Biochemist: The target is a cupin domain protein from flowering plants, of the (S)-ureidoglycine aminohydrolase type, and the binder is a 68-residue minibinder.

Target sequence: MASAFAFASGTSPSFLPSNSLKPKHSPLRRPLAPINIRSESMATEKLGIKVETNPSESKLSQLGVRQWPKWGCPPSKFPWTYSSKETCYLLEGKVKVYPEGSNDFVEINAGDLVEFPKGMSCTWEVSVAVDKHYKFE

Starting binder: QNEFMKMTQEDWEEFMKMFQIFKKKYKEENGDTKSDPELFDIFMEMFMKAKKSPEKMKEMEKEFEELQ

What is the site like?

Structural biologist: It is mostly strand, with the target's aromatic W71, F78, W80, Y134 and F136, its charged K70, E86, D131 and K132, and a loop through P74 and P75. Every structure here is computed, as is every verdict on whether binding rises, falls or holds; nothing is measured. We compare each mutant with the template, the best design so far, and all substitutions are in the binder.

Biochemist: True or false: F4I, in the N-terminal loop, would boost affinity for the target.

Structural biologist: False; predicted affinity stays about level. F4 lies against the target's G72, C73 and P74, while isoleucine reaches only C73. The extra reach of the ring apparently adds little in this design. The template is unchanged.

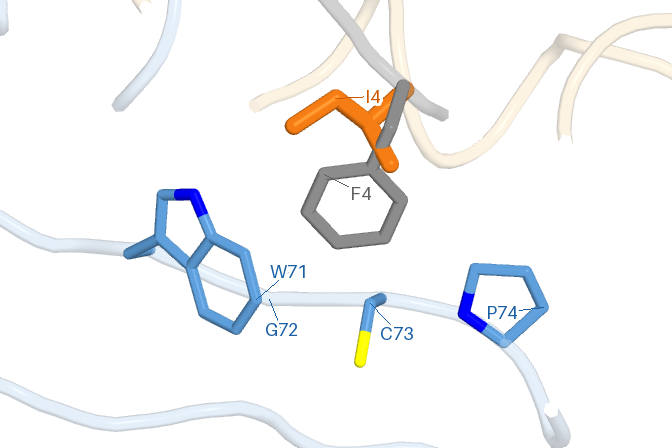
F4I beside the target's G72, C73 and P74, with the old binder laid onto the new pose, the old side chain gray, the new one orange and target residues blue. Throughout, dashed lines are the polar contacts of just the one model drawn; the text goes by what most predictions agree on, which may be fewer bonds.

Biochemist: Could N2Y, in the same loop, weaken the interaction?

Structural biologist: Unlikely; it should strengthen it greatly. N2 only grazes the target's K70 and W71. Tyrosine packs against both, plus G72 and D131, and hydrogen-bonds to D131 and the W71 backbone. A ring with a polar tip seems well suited to this mixed surface. The pose shifts and binder D36 loses its hydrogen bond to the target's T81 backbone, but N2Y becomes the template.

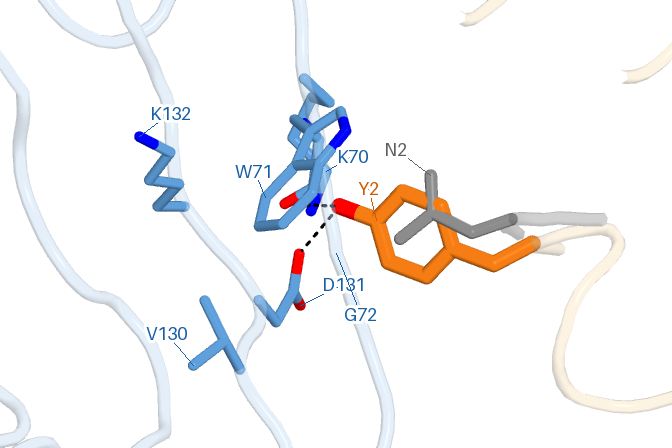
N2Y with the target's K70, W71, G72 and D131.

Biochemist: Explain whether P37D, in helix 2, gains or loses affinity compared with the template.

Structural biologist: It is predicted to gain a great deal. Proline rests on the target's Y134 and F136. Aspartate contacts W71 and Y134 and forms a salt bridge with K132, which probably outweighs the like charge of nearby E86. Binder D36 regains its bond to T81, while D32 meets the target's S83 and E38 its F136. Although binder Q9 loses a hydrogen bond to the target's P75 backbone, P37D joins the template.

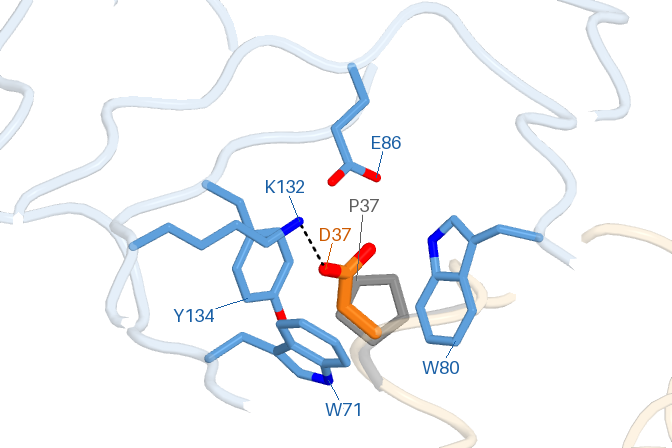
P37D near the target's W71, E86, K132 and Y134, with the old binder laid onto the new pose.

Biochemist: What is the expected affinity change for Q20P, in helix 1?

Structural biologist: A large predicted decrease. Q20 sits against the target's P79, whereas proline makes no lasting contact. The pose moves, costing binder W12 its hydrogen bond to the target's S76 and E38 its contact with F136. Proline lacks a backbone NH and may distort the helix. We keep Q20.

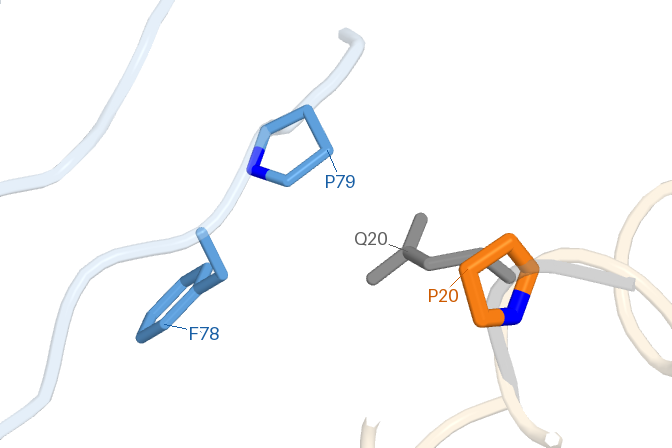
Q20P beside the target's F78 and P79.

Biochemist: Estimate whether F40E, in helix 2, improves, impairs or maintains binding.

Structural biologist: It likely impairs it severely. F40 packs against the target's W71 and W80, and with glutamate no reliable bound arrangement emerges. Putting a charge against those tryptophans presumably costs both aromatic packing and hydration. The template stands.

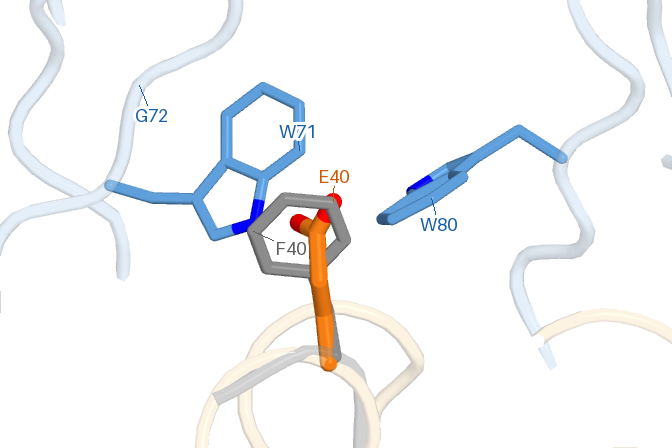
F40E laid onto the earlier pose, with the target's W71, G72 and W80.

Biochemist: How does I42W, also in helix 2, affect the thermodynamic favourability of binding?

Structural biologist: It goes down sharply in the prediction. Neither side chain touches the target consistently, yet the pose shifts. Binder Q9 recovers its bond to P75, but D32 leaves the target's S83, and D37 loses both W71 and the K132 salt bridge. The bulky ring may act indirectly, by disturbing the binder's own packing. I42 stays.

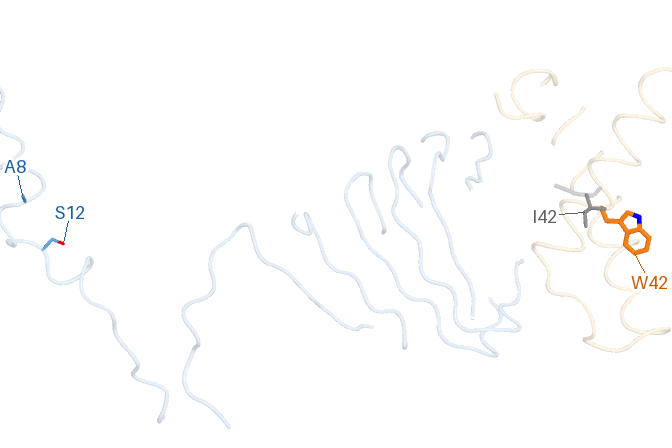
I42W with the target's A8 and S12.

Biochemist: True or false: W12L, in helix 1, would raise affinity.

Structural biologist: False; predicted affinity falls steeply. W12 covers the target's C73, P74 and S76 and hydrogen-bonds to S76. The leucine mutant has no dependable placement on the target, plausibly because leucine offers neither the broad face nor a side-chain hydrogen-bond donor. We retain W12.

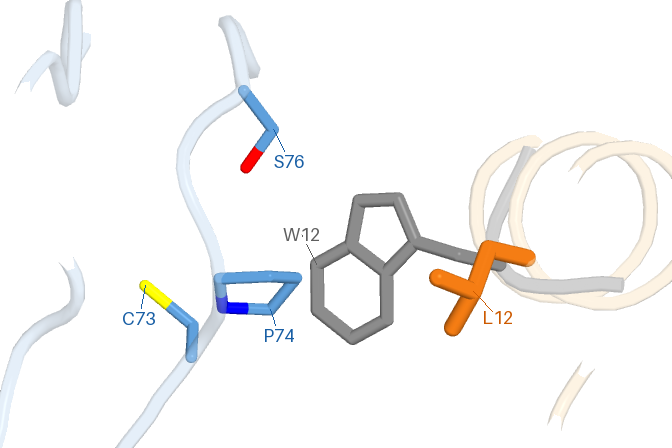
W12L laid onto the earlier pose, with the target's C73, P74 and S76.

Biochemist: Could Q20W weaken the interaction?

Structural biologist: Yes, it likely weakens it a lot. Tryptophan contacts the target's P79 just as glutamine does, so the contacts don't explain the loss. Glutamine fares better than either replacement and remains in the template.

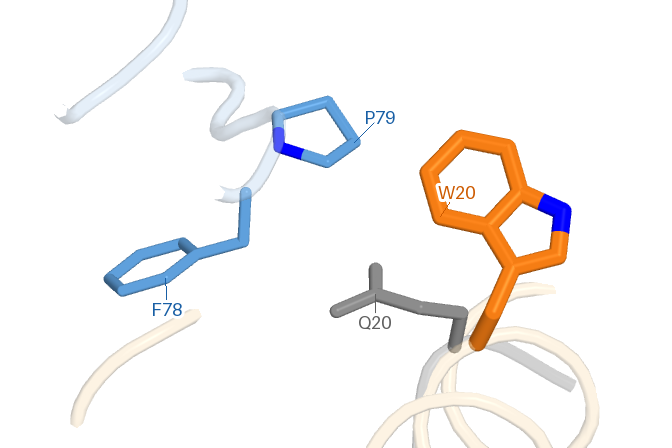
Q20W beside the target's F78 and P79.

Biochemist: Does F40Y gain or lose affinity relative to the template?

Structural biologist: It loses heavily, by prediction. Phenylalanine's packing against the target's W71 and W80 gives way to a complex too uncertain to interpret. The added hydroxyl may be hard to accommodate in this particular template, which keeps F40.

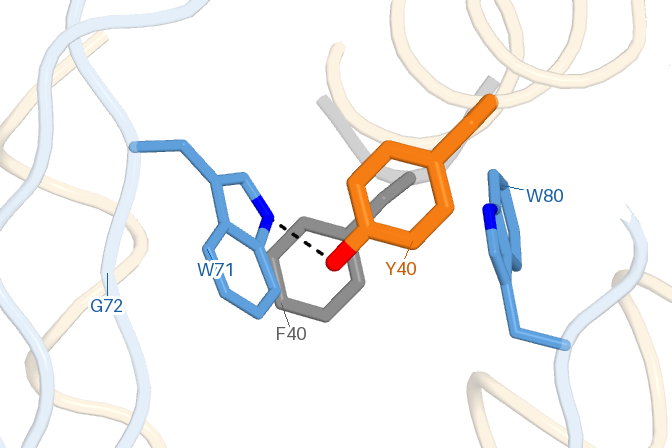
F40Y with the target's W71, G72 and W80.

Biochemist: What change should we expect from E38I, in helix 2?

Structural biologist: A large drop in computed affinity. E38 leans on the target's F136, and isoleucine might seem a natural partner for that ring, but the mutant finds no convincing pose. Losing the charge or adding a beta-branched residue near the start of the helix could be responsible. E38 stays.

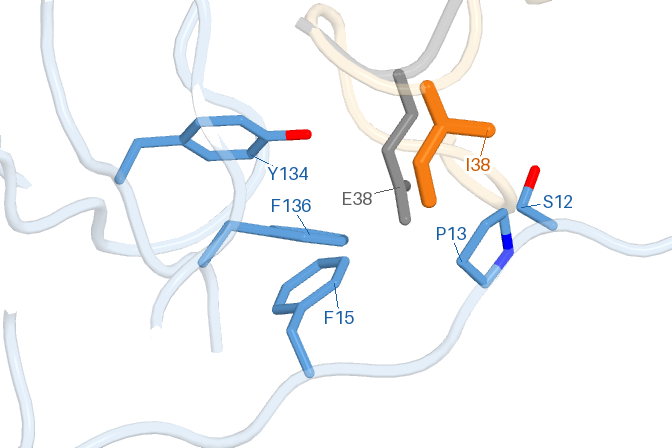
E38I laid onto the earlier pose, near the target's F15, Y134 and F136.

Biochemist: Would you estimate that E63N, in helix 3, improves, impairs or maintains binding?

Structural biologist: It likely impairs it greatly, though neither residue has a steady target contact. The binder repositions: M5, Q9 and D37 pick up the target's G72, P75 and F136 respectively, while Y2, F4 and D32 lose packing on D131, P74 and S83. Asparagine's poorer helix propensity might contribute, but the contacts leave the cause open. The substitution is dropped.

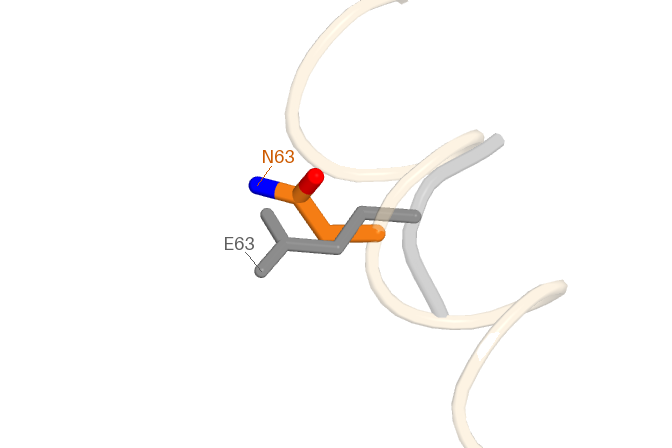
E63N, with the old binder laid onto the new pose and no target residue near enough to draw.

Biochemist: What does D36K, in helix 2, do to the favourability of binding?

Structural biologist: It is predicted to fall a long way. D36 fits against the target's W80 and T81 and hydrogen-bonds to the T81 backbone. With lysine there is no trustworthy pose. A long, positive side chain probably cannot replace that short hydrogen-bond acceptor, so we keep D36.

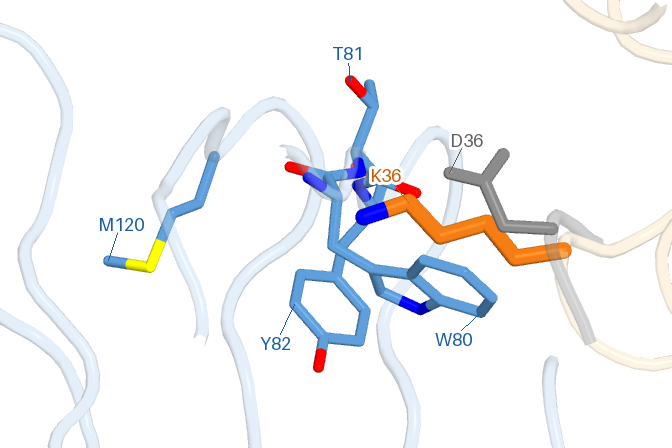
D36K laid onto the earlier pose, with the target's W80, T81 and Y82.

Biochemist: True or false: D37Y would boost affinity.

Structural biologist: False; modelled affinity plainly goes down. Aspartate's contacts with the target's W71, Y134 and K132 disappear, and the binder adopts a different pose, with tyrosine against P79, E100, S121 and C122. Like the comparison with proline, this suggests the salt bridge matters. D37 stays.

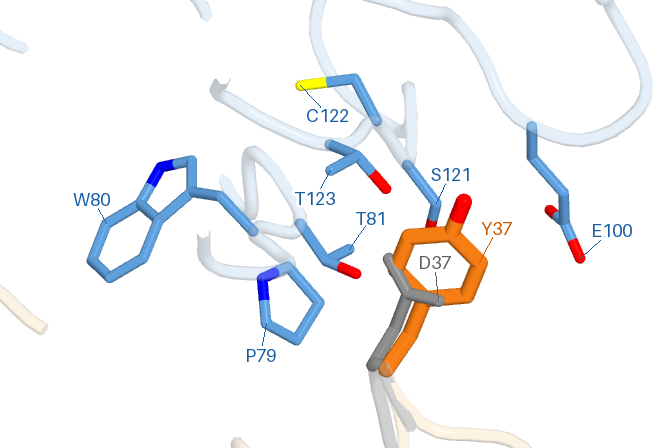
D37Y near the target's P79, E100, S121 and C122, with the old binder laid onto the new pose.

Biochemist: Could F4M weaken binding?

Structural biologist: Yes, the prediction is much weaker. Methionine keeps the target's G72 and C73 but loses P74. As the pose shifts, binder Q9 and D37 gain P75 and F136, but D32 leaves S83 and Y2 loses both hydrogen bonds. Isoleucine also lost P74 and was tolerated before Y2 was present, so the disturbance of Y2 may matter more. The template is unchanged.

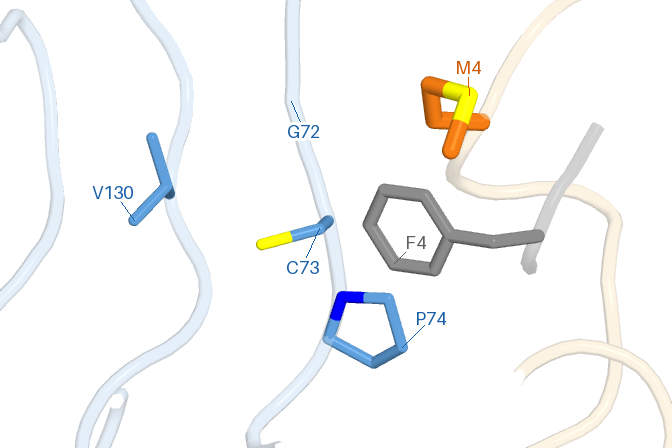
F4M with the target's G72, C73, P74 and V130.

Biochemist: Explain whether M16F, in helix 1, gains or loses affinity.

Structural biologist: It is expected to lose a great deal. Both side chains contact the target's F78, but with phenylalanine the binder shifts, D37 picking up the target's W80 and Q20 leaving its P79. Flexible methionine may fit where a rigid ring cannot, and it is retained.

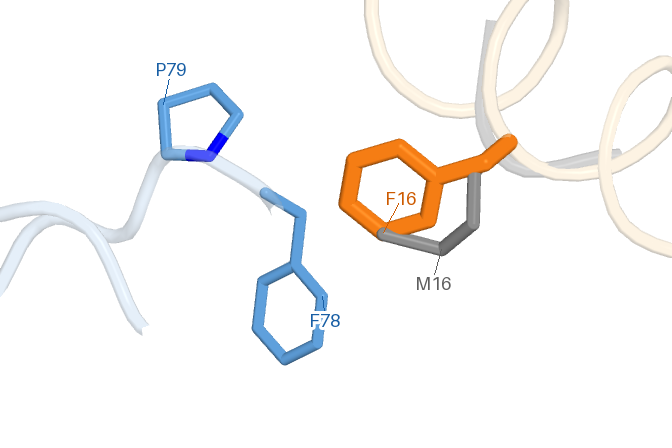
M16F beside the target's F78 and P79.

Biochemist: What is the expected change for D41I, in helix 2?

Structural biologist: A large computed decrease in affinity. D41 only brushes the target's K70 and W71, and isoleucine only its Y134. In the shifted pose, binder Q9 gains the target's P74 and P75, and D37 hydrogen-bonds to W80, but Y2 loses its G72 contact and its bonds to W71 and D131. Weakening that anchor may again be the cost. We keep D41.

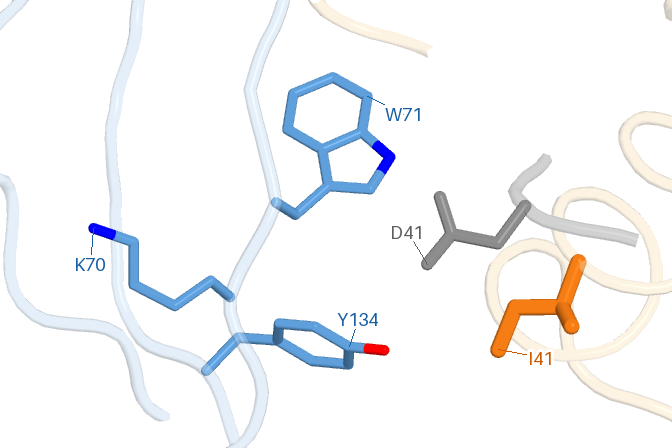
D41I with the target's K70, W71 and Y134.

Biochemist: Estimate whether F4W+F40Y improves, impairs or maintains binding.

Structural biologist: It likely improves it, by a clear margin. W4 keeps the target's C73 and P74, gives up G72 and reaches A129. Y40 preserves the packing against W71 and W80 and adds a hydrogen bond to the G72 backbone, while binder E38 loses F136. Since F40Y alone fared much worse, perhaps W4 leaves room at G72 for the hydroxyl. No mutant isolates F4W, so the credit goes to the pair, and both enter the template.

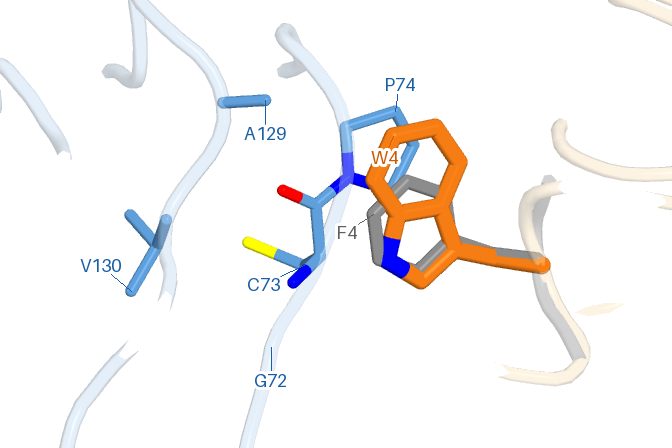
F4W with the target's G72, C73, P74 and A129.

Biochemist: Which design is best overall?

Structural biologist: N2Y+F4W+P37D+F40Y. It has a confidently modelled interface and is predicted to bind far better than the starting binder.

Final binder: QYEWMKMTQEDWEEFMKMFQIFKKKYKEENGDTKSDDELYDIFMEMFMKAKKSPEKMKEMEKEFEELQ

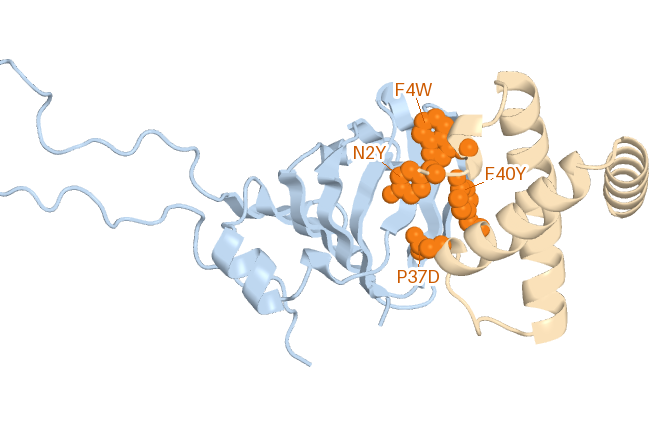
The whole final complex, with the target pale blue, the binder pale orange and side chains that differ from the start as orange spheres.

Biochemist: So what does this target want from a binder?

Structural biologist: The predictions favor aromatic packing supported by well-placed polar bonds. Binder position 2 suits a tyrosine that bonds to the target's D131 and W71 backbone. Position 12 suits tryptophan over the target's C73, P74 and S76. Position 40 needs an aromatic ring against its W71 and W80, with tyrosine favored only alongside binder W4. Short acidic side chains do best at 36, by the target's T81 backbone, and at 37, opposite its K132. Flexible M16 and Q20 suit the target's F78 and P79.

The predictions argue against proline within helix 1, extra bulk at 16, 20 or 42, leucine at 12, methionine at 4, charge at 40, and giving up the acids at 36, 37, 38, 41 or 63. Even residues with little or no target contact deserve caution, because changing them can shift the modelled pose and undo bonds elsewhere.